# Shaping a minibinder for a helix-turn-helix domain protein

Our target is a helix-turn-helix domain protein from Syntrophorhabdaceae bacterium PtaU1.Bin034, or possibly one domain of it. The site spans its strands and the neighbouring loops and helices, mixing positively charged side chains with nonpolar ones.

Here is the target: MKGEEKRKKLLTIESAAESYSQNIRTLRTSCLLGKVKGVKIGRKWFVTPEEMERLSREGYRNPHDPH

And here is the starting minibinder, 83 residues long: MSEKEMLKLLGVSRSKLESMGRNFARSKGYIVRSIELVPMVGALDVVVTAFDPAKNRTDVFVLTFKKDKDGKLVYTVEQYELN

Folding the sequences together gives this model.
């Protein structure tokens, strides 16, 4: 059976902070600074569940070396 | 870094990036609803909100533009479900 391409879902940072027990203000600032991979759409920030799981495992990204 | 500063660093116009984002989404059969340019650390995101009439679904394409180690403008694409 042919595998289906994984589609990434977006969570608002409010929902992500609640679901992953993160401080909302810290999460928003982290998206702004590149410490968390986020997508800004209009006036709202979004993250994927995958990025939140990575955050739990590895911590914040280095904005000068985001890899 | 501001959008204007990032555009200068990348050597590309706002309108060119908007066109690339719009054309990408249209090539996939989407109806473009909006395009925003969002400066990121070391990159510029072209965020395209687009509607797929076949699936009745709104998705977001994020084209992340940056320069590679050789100074060449390159980009990657991510696709997300908005709802």
């Amino acid at each position: 059976m042919k595998g289906e391409e994984k589609r990434k879902k977006l969570l608002t940072i409010e929902s992500a902070a609640e679901s992953y027990s993160q401080n909302i203000r810290t999460l928003r600032t982290s998206c702004l600074l590149g410490k968390v991979k986020g997508v800004k759409i209009g006036r709202k920030w979004f993250v994927t569940p995958e990025e939140m799981e990575r955050l739990s495992r590895e911590g914040y990204r280095n904005p000068h070396d985001p890899h | 870094m501001s959008e204007k500063e990032m555009l200068k660093l990348l050597g590309v116009s706002r309108s060119k990036l908007e066109s690339m984002g719009r054309n990408f989404a249209r090539s996939k059969g989407y109806i473009v609803r909006s395009i925003e340019l969002v400066p990121m650390v070391g990159a510029l995101d072209v965020v395209v909100t687009a509607f797929d009439p076949a699936k009745n679904r709104t998705d977001v394409f994020v084209l992340t533009f940056k320069k590679d180690k050789d100074g060449k403008l390159v980009y990657t694409v991510e696709q997300y479900e908005l709802n």

Every structure and outcome we discuss is a computed prediction, with no measured affinity behind it. In each round we make substitutions in the working design, the best so far, and compare the result with it. Residues belong to the binder unless I assign them to the target.

## Round 1: Arg26Glu + Lys66Arg

We begin with Arg26Glu + Lys66Arg, and the modelled interface improves. Position 26, in helix 2, has no lasting contact with the target before or after. Position 66, in strand 3, merely trades a brush with target His67 for one with target Pro66. These contacts don't explain the gain, and we cannot credit either substitution alone. Both enter the working design.

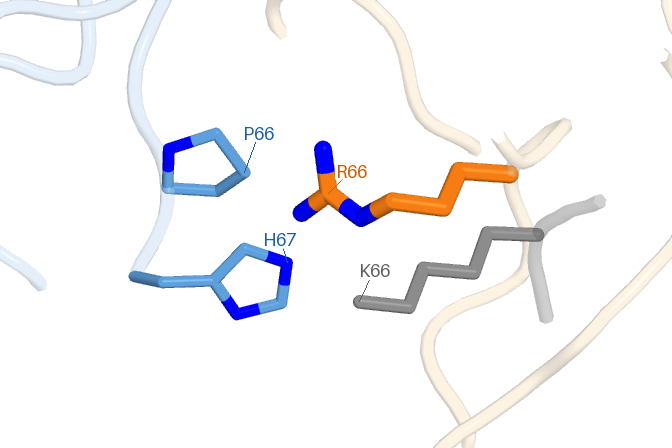
Lys66Arg is shown near target Pro66 and His67, with the old side chain gray, the new one orange and target residues blue. The close-ups each come from a single predicted structure, whose polar contacts are dashed; the text counts only contacts that most of the models share.

## Round 2: Tyr80Gln + Glu81Asp

With Tyr80Gln + Glu81Asp, the predicted effect is strongly negative. In strand 4, Tyr80 rests against target Lys8, Leu10, Val39 and Thr48, while the Glu81 backbone hydrogen-bonds to that of target Lys8. The variant cannot be placed reliably on the target, so we have no new contacts to read. Losing the broad aromatic ring is a plausible cause, though both residues change together. We keep neither.

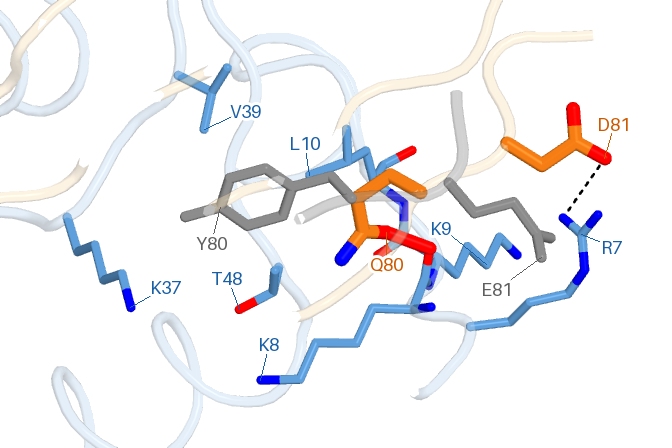
Tyr80Gln + Glu81Asp is shown with target Arg7, Lys8, Lys9, Leu10, Lys37, Val39 and Thr48.

## Round 3: Arg57Ile

Arg57Ile is expected to help. Arg57, in strand 3, holds a positive charge near target Arg7, whereas isoleucine is neutral and only grazes it. Asp59 now lies against that target arginine and forms a salt bridge, and Gln79 contacts it too, although Leu82 loses its packing with target Phe46. Removing the repulsion probably lets the target arginine settle against the binder. We carry Ile57 forward.

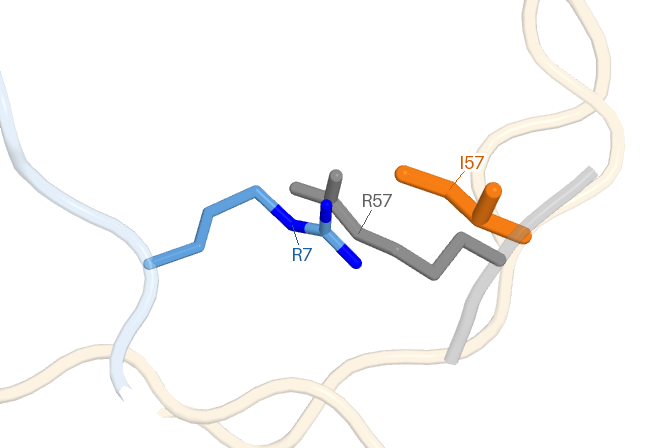
Arg57Ile is shown beside target Arg7.

## Round 4: Ser19Thr + Tyr30Phe

Ser19Thr + Tyr30Phe leaves the prediction essentially unchanged. Neither serine nor threonine at position 19, in helix 2, engages the target. In a loop, Tyr30 has a glancing contact with target Arg7 that phenylalanine lacks, which suggests that this contact contributes little. The working design stays as it is.

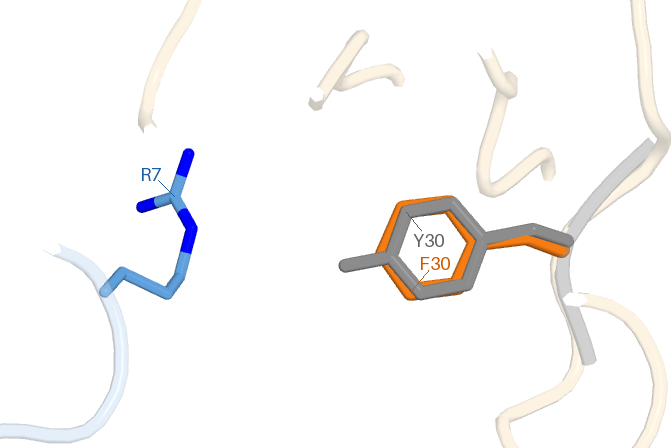
Tyr30Phe is shown with target Arg7.

## Round 5: Ser19Thr + Val41Asn

The Ser19Thr + Val41Asn variant is predicted to bind more weakly. Position 19 again stays out of the interface. Val41, in a loop, nestles against target Leu33, while asparagine only skims target Leu33, Gly34 and Pro63. Losing a nonpolar pairing is the likelier cause, but this round doesn't isolate it. We drop both.

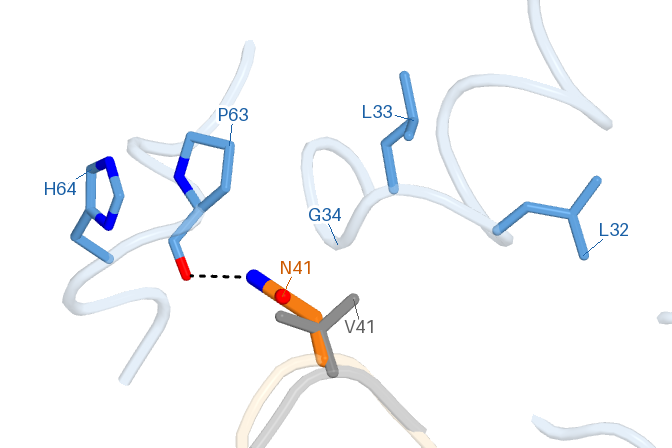
Val41Asn appears among target Leu32, Leu33, Gly34, Pro63 and His64.

## Round 6: Asp59Glu + Val60Glu

After Asp59Glu + Val60Glu, the modelled interface deteriorates sharply. Both strand 3 positions keep their partners: Glu59 retains the packing and salt bridge with target Arg7, and Glu60 still meets target Ile41. However, a charged side chain now lies against that nonpolar isoleucine. The cost of stripping water from the carboxylate may explain the loss, though Glu59 could contribute too. Neither is kept.

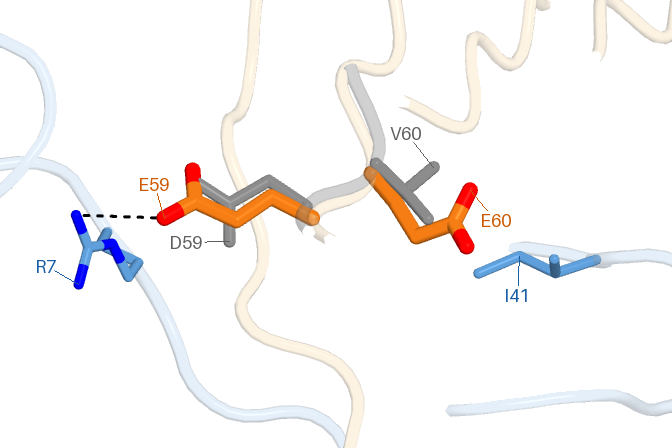
Asp59Glu + Val60Glu is shown with target Arg7 and Ile41.

## Round 7: Val77Ile + Tyr80Leu

Val77Ile + Tyr80Leu is expected to hurt a great deal. Position 77, in strand 4, has no persistent target contact in either form. Leu80 reaches target Lys8 and Leu10 but loses the tyrosine's contacts with target Val39 and Thr48.

Elsewhere, Val47 meets target Val39, Glu81 gains a backbone hydrogen bond with target Leu10, and Gln79 loses its own with target Lys8. Leucine may be too small to fill the ring's place. We discard the pair.

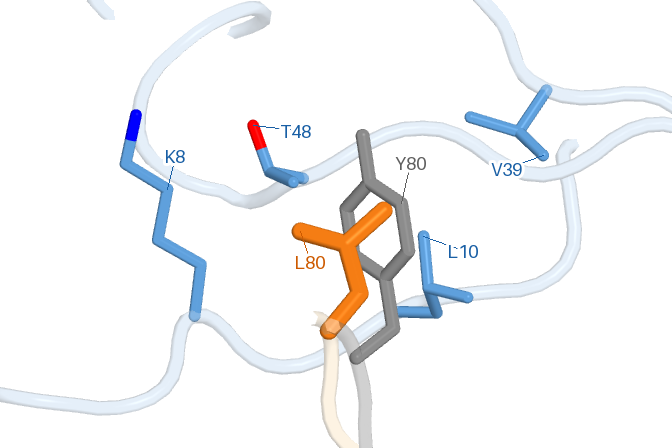
Tyr80Leu appears with target Lys8, Leu10, Val39 and Thr48.

## Round 8: Glu81Leu

For Glu81Leu, the predicted effect is negative. Leucine preserves the packing against target Arg7 and the backbone hydrogen bond with target Lys8, but cannot form glutamate's salt bridge with target Lys9. Lys55 also comes near the like-charged target Arg7. In this model the salt bridge goes with no favorable contact in exchange, which may explain the result. The working design is unchanged.

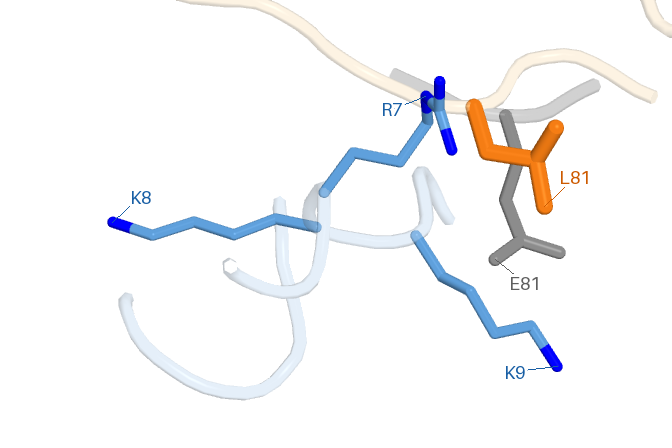
Glu81Leu is shown beside target Arg7, Lys8 and Lys9.

## Round 9: Tyr80Asn + Glu81Ser

With Tyr80Asn + Glu81Ser, the design is predicted to bind far more weakly. Of the tyrosine's partners, Asn80 retains only target Leu10. Ser81 loses the salt bridge with target Lys9, but hydrogen-bonds to target Arg7 and pairs its backbone with target Lys8 and Leu10.

Leu82 gains contact with target Leu10 and Phe46, while Val41 loses its hold on target Leu33. The new contacts apparently cannot offset what the smaller side chains give up. Neither substitution stays.

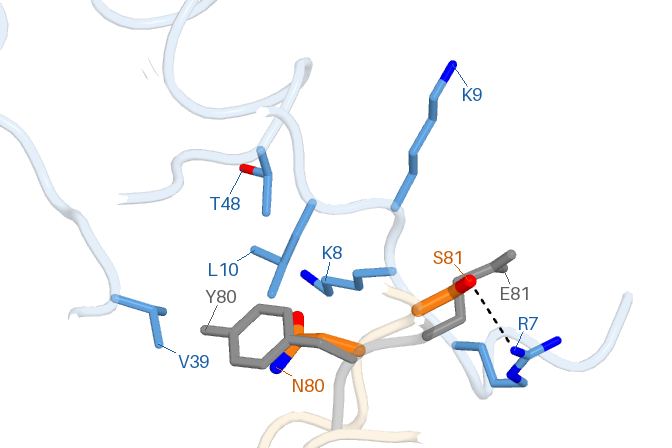
Tyr80Asn + Glu81Ser appears with target Arg7, Lys8, Lys9, Leu10, Val39 and Thr48.

## Round 10: Val41Asn

Now we see Val41Asn alone, and the modelled interface deteriorates. Here the asparagine stays against target Leu33 and even hydrogen-bonds to its backbone. An amide must give up bonds to water to make such a contact, so nonpolar valine probably suits this leucine better. We keep Val41.

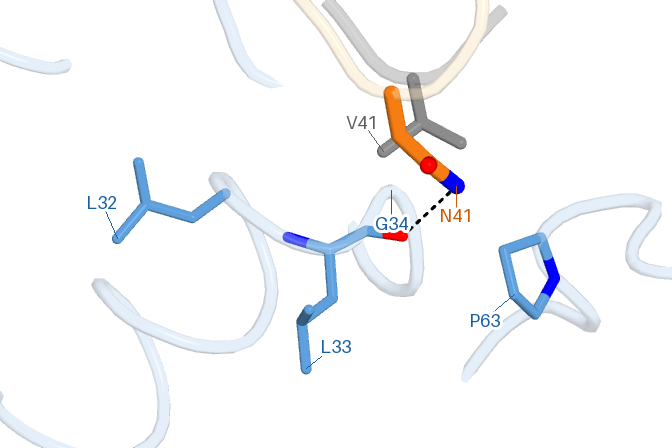
Val41Asn is shown with target Leu32, Leu33, Gly34 and Pro63.

## Round 11: Met6Trp + Leu9Phe

The predicted effect of Met6Trp + Leu9Phe is neutral. Both positions lie in helix 1, and neither holds a contact with the target before or after becoming aromatic. Glu78 loses its salt bridge with target Lys37, at no evident net cost. The pair is not adopted.

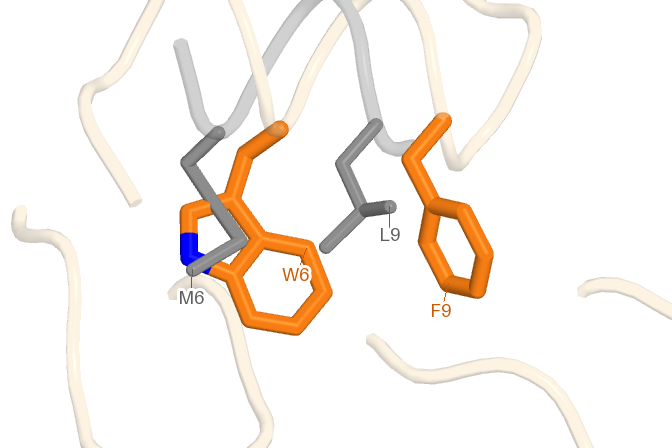
Met6Trp + Leu9Phe is shown, with no target residue near enough to draw.

## Round 12: Glu36Gln + Leu82Met

Glu36Gln + Leu82Met is expected to make little difference. In strand 1, Gln36 hydrogen-bonds to the backbone of target Gly42 as glutamate does, so the charge seems dispensable. In strand 4, methionine grazes target Ile41 just as Leu82 does. We stay with the working design.

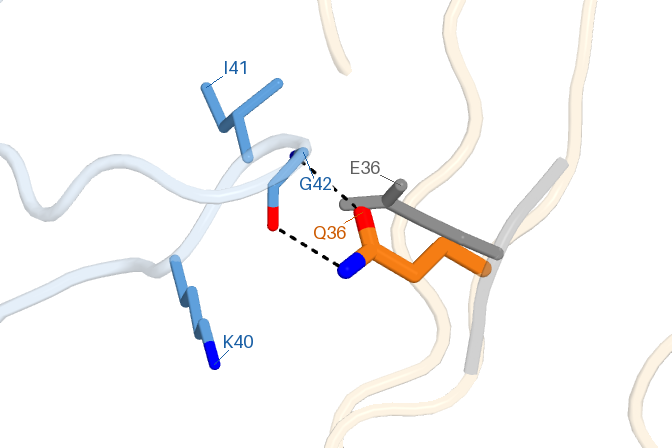
Glu36Gln appears beside target Lys40, Ile41 and Gly42.

## Round 13: Val38Ile + Leu82Met

With Val38Ile + Leu82Met, the modelled interface holds level. Position 38, in strand 1, leans on target Lys40 with either side chain, and position 82 still only brushes target Ile41. Lysine has a long nonpolar stem, which plausibly suits valine and isoleucine alike. Neither substitution goes forward.

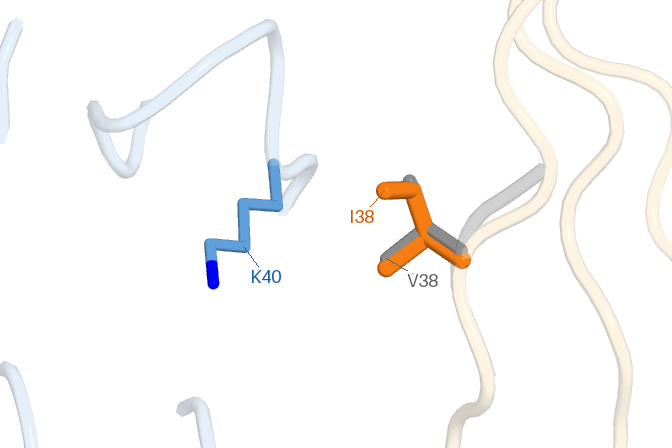
Val38Ile is shown with target Lys40.

## Round 14: Glu26Arg + Val41Gln

Glu26Arg + Val41Gln is expected to hurt. Position 26 returns to arginine, still without a stable target contact. Gln41 replaces valine's snug fit against target Leu33 with faint contacts to target Leu33 and Pro63, while Ile57 settles against target Arg7. This fits a preference for a nonpolar residue at 41, but the reversal at 26 may also matter. We take neither.

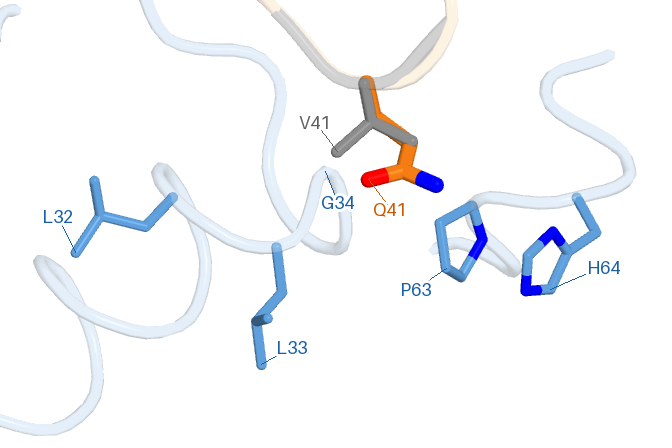
Val41Gln appears among target Leu32, Leu33, Gly34, Pro63 and His64.

## Round 15: Tyr30Leu + Asp59Tyr

Tyr30Leu + Asp59Tyr has a large negative predicted effect. Both positions lose touch with target Arg7, taking away the Asp59 salt bridge, and the binder shifts on the target. Met40, Val41 and Gln79 lose their packing with target Trp45, Leu33 and Arg7, respectively.

In exchange, Val60 and the Glu81 backbone engage target Leu10, and Leu82 meets target Phe46. The salt bridge may help hold the binder in position, though the paired substitution leaves that uncertain. Both are dropped.

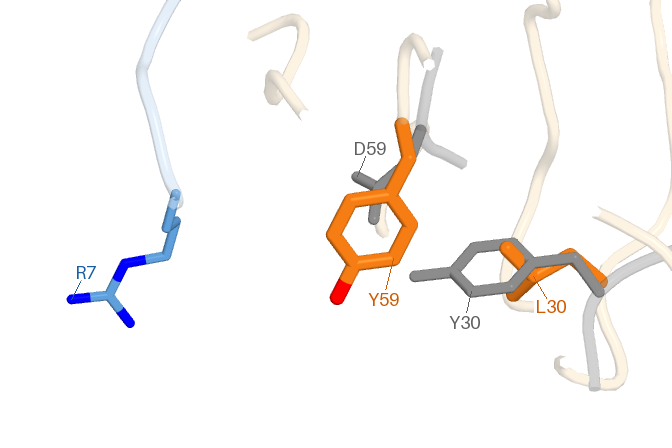
Tyr30Leu + Asp59Tyr is shown with target Arg7.

## Round 16: Val47Thr

The Val47Thr variant is predicted to bind about as tightly as the working design. Val47, in strand 2, sits against target Ile41, while threonine makes only light contact with target Lys40 and Ile41. Its similar branched shape may be why the hydroxyl is tolerated. Valine stays.

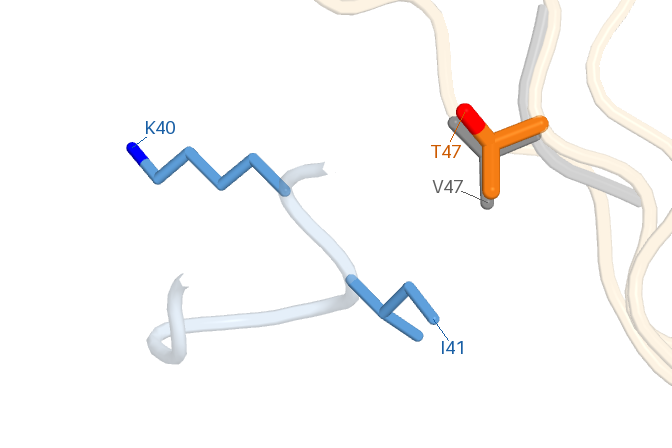
Val47Thr appears beside target Lys40 and Ile41.

## Round 17: Gln79Leu + Glu81His

With Gln79Leu + Glu81His, the modelled interface deteriorates severely. Both strand 4 positions keep their packing against target Arg7 and their backbone hydrogen bonds with target Lys8. The salt bridge from position 81 to target Lys9 disappears without replacement, and Lys55 approaches target Arg7. Poorer charge pairing may contribute, but the contacts don't fully explain so large a loss. We keep neither.

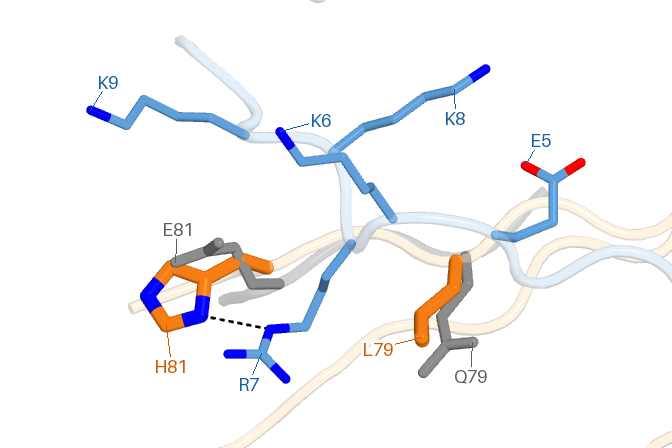
Gln79Leu + Glu81His is shown with target Glu5, Lys6, Arg7, Lys8 and Lys9.

## Round 18: Met40Val

Met40Val gives a design that is predicted to bind more weakly. Met40, in strand 1, lies against target Trp45, whereas valine makes no sustained target contact. Methionine's long, flexible side chain suits an aromatic ring, and valine is probably too short to reach. We retain Met40.

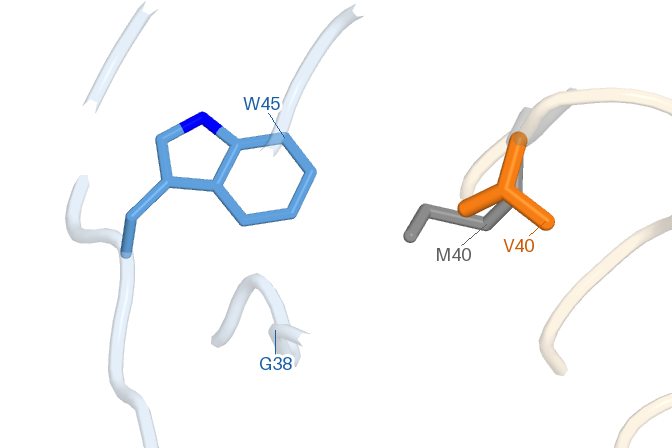
Met40Val appears with target Gly38 and Trp45.

## Round 19: Met6Trp + Glu81Leu

With Met6Trp + Glu81Leu, the design is predicted to bind more tightly. Position 6 remains out of the interface. Leu81 replaces the salt bridge to target Lys9 with packing against that lysine, keeps the contacts with target Arg7 and Lys8, and adds a backbone hydrogen bond with target Leu10. Val60 gains target Leu10 and Leu82 gains target Phe46, while target Lys8 loses its salt bridge with Glu78 and its backbone bond with Gln79.

Recall that Glu81Leu alone is expected to hurt, and that Met6Trp with Leu9Phe is neutral. Here the added packing may repay the lost salt bridges, but the contacts don't show how Trp6 contributes. The gain belongs to the pair, and we keep both.

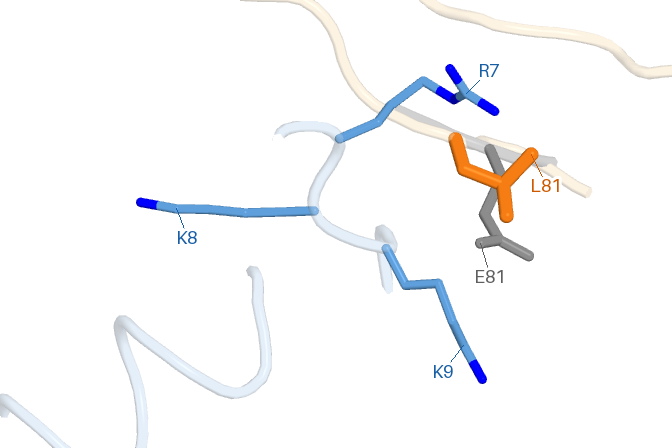
Glu81Leu is shown with target Arg7, Lys8 and Lys9.

## The resulting design

Our best design carries Met6Trp + Arg26Glu + Arg57Ile + Lys66Arg + Glu81Leu. It is predicted to bind far more tightly than the start, and its interface is modelled with confidence.

Here is its sequence: MSEKEWLKLLGVSRSKLESMGRNFAESKGYIVRSIELVPMVGALDVVVTAFDPAKNITDVFVLTFRKDKDGKLVYTVEQYLLN

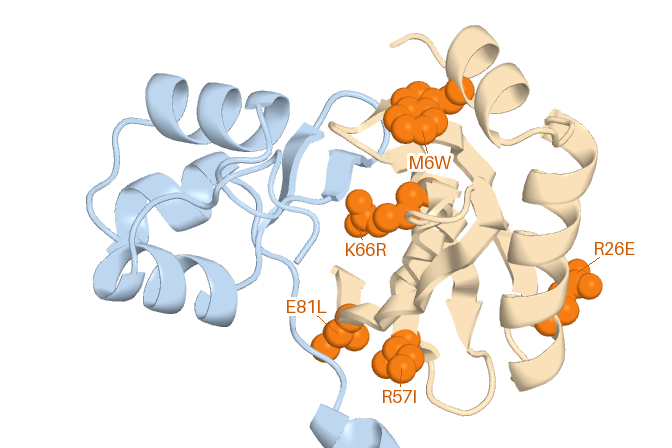
The whole final complex shows the target in pale blue and the binder in pale orange, with side chains that differ from the start as orange spheres.

## What this target wants from a binder

The predictions favor a binder whose strand 4 pairs, backbone to backbone, with target Lys8 and Leu10. On that strand they favor tyrosine at 80, reaching across to target Val39 and Thr48. Every variant replacing it fares far worse in the models, although each carries another substitution. Position 81 depends on context: glutamate, bridging to target Lys9, is preferred to leucine as a lone substitution, but leucine together with Trp6 comes out ahead.

Around target Arg7, the predictions favor an acidic residue at 59 and neutral isoleucine over arginine at 57. Nearby positive charge is not ruled out entirely, since Lys55 sits close in the best design.

Elsewhere they favor nonpolar side chains with enough reach: Met40 for target Trp45, Val41 for target Leu33, and Val60 for target Leu10 and Ile41. Val38 adds packing against target Lys40, Val62 against target Val39, and Leu82 against target Leu10 and Phe46. Glu36 bonds to the backbone of target Gly42, and Glu78 pairs with target Lys37. Conservative substitutions at 36, 38, 47 and 82 appear to be tolerated.

What the predictions disfavor is shortening position 40 or putting a polar amide at 41. On the less direct evidence of paired substitutions, they also argue against a charge at 60, losing the acid at 59, and giving up the aromatic ring at 80.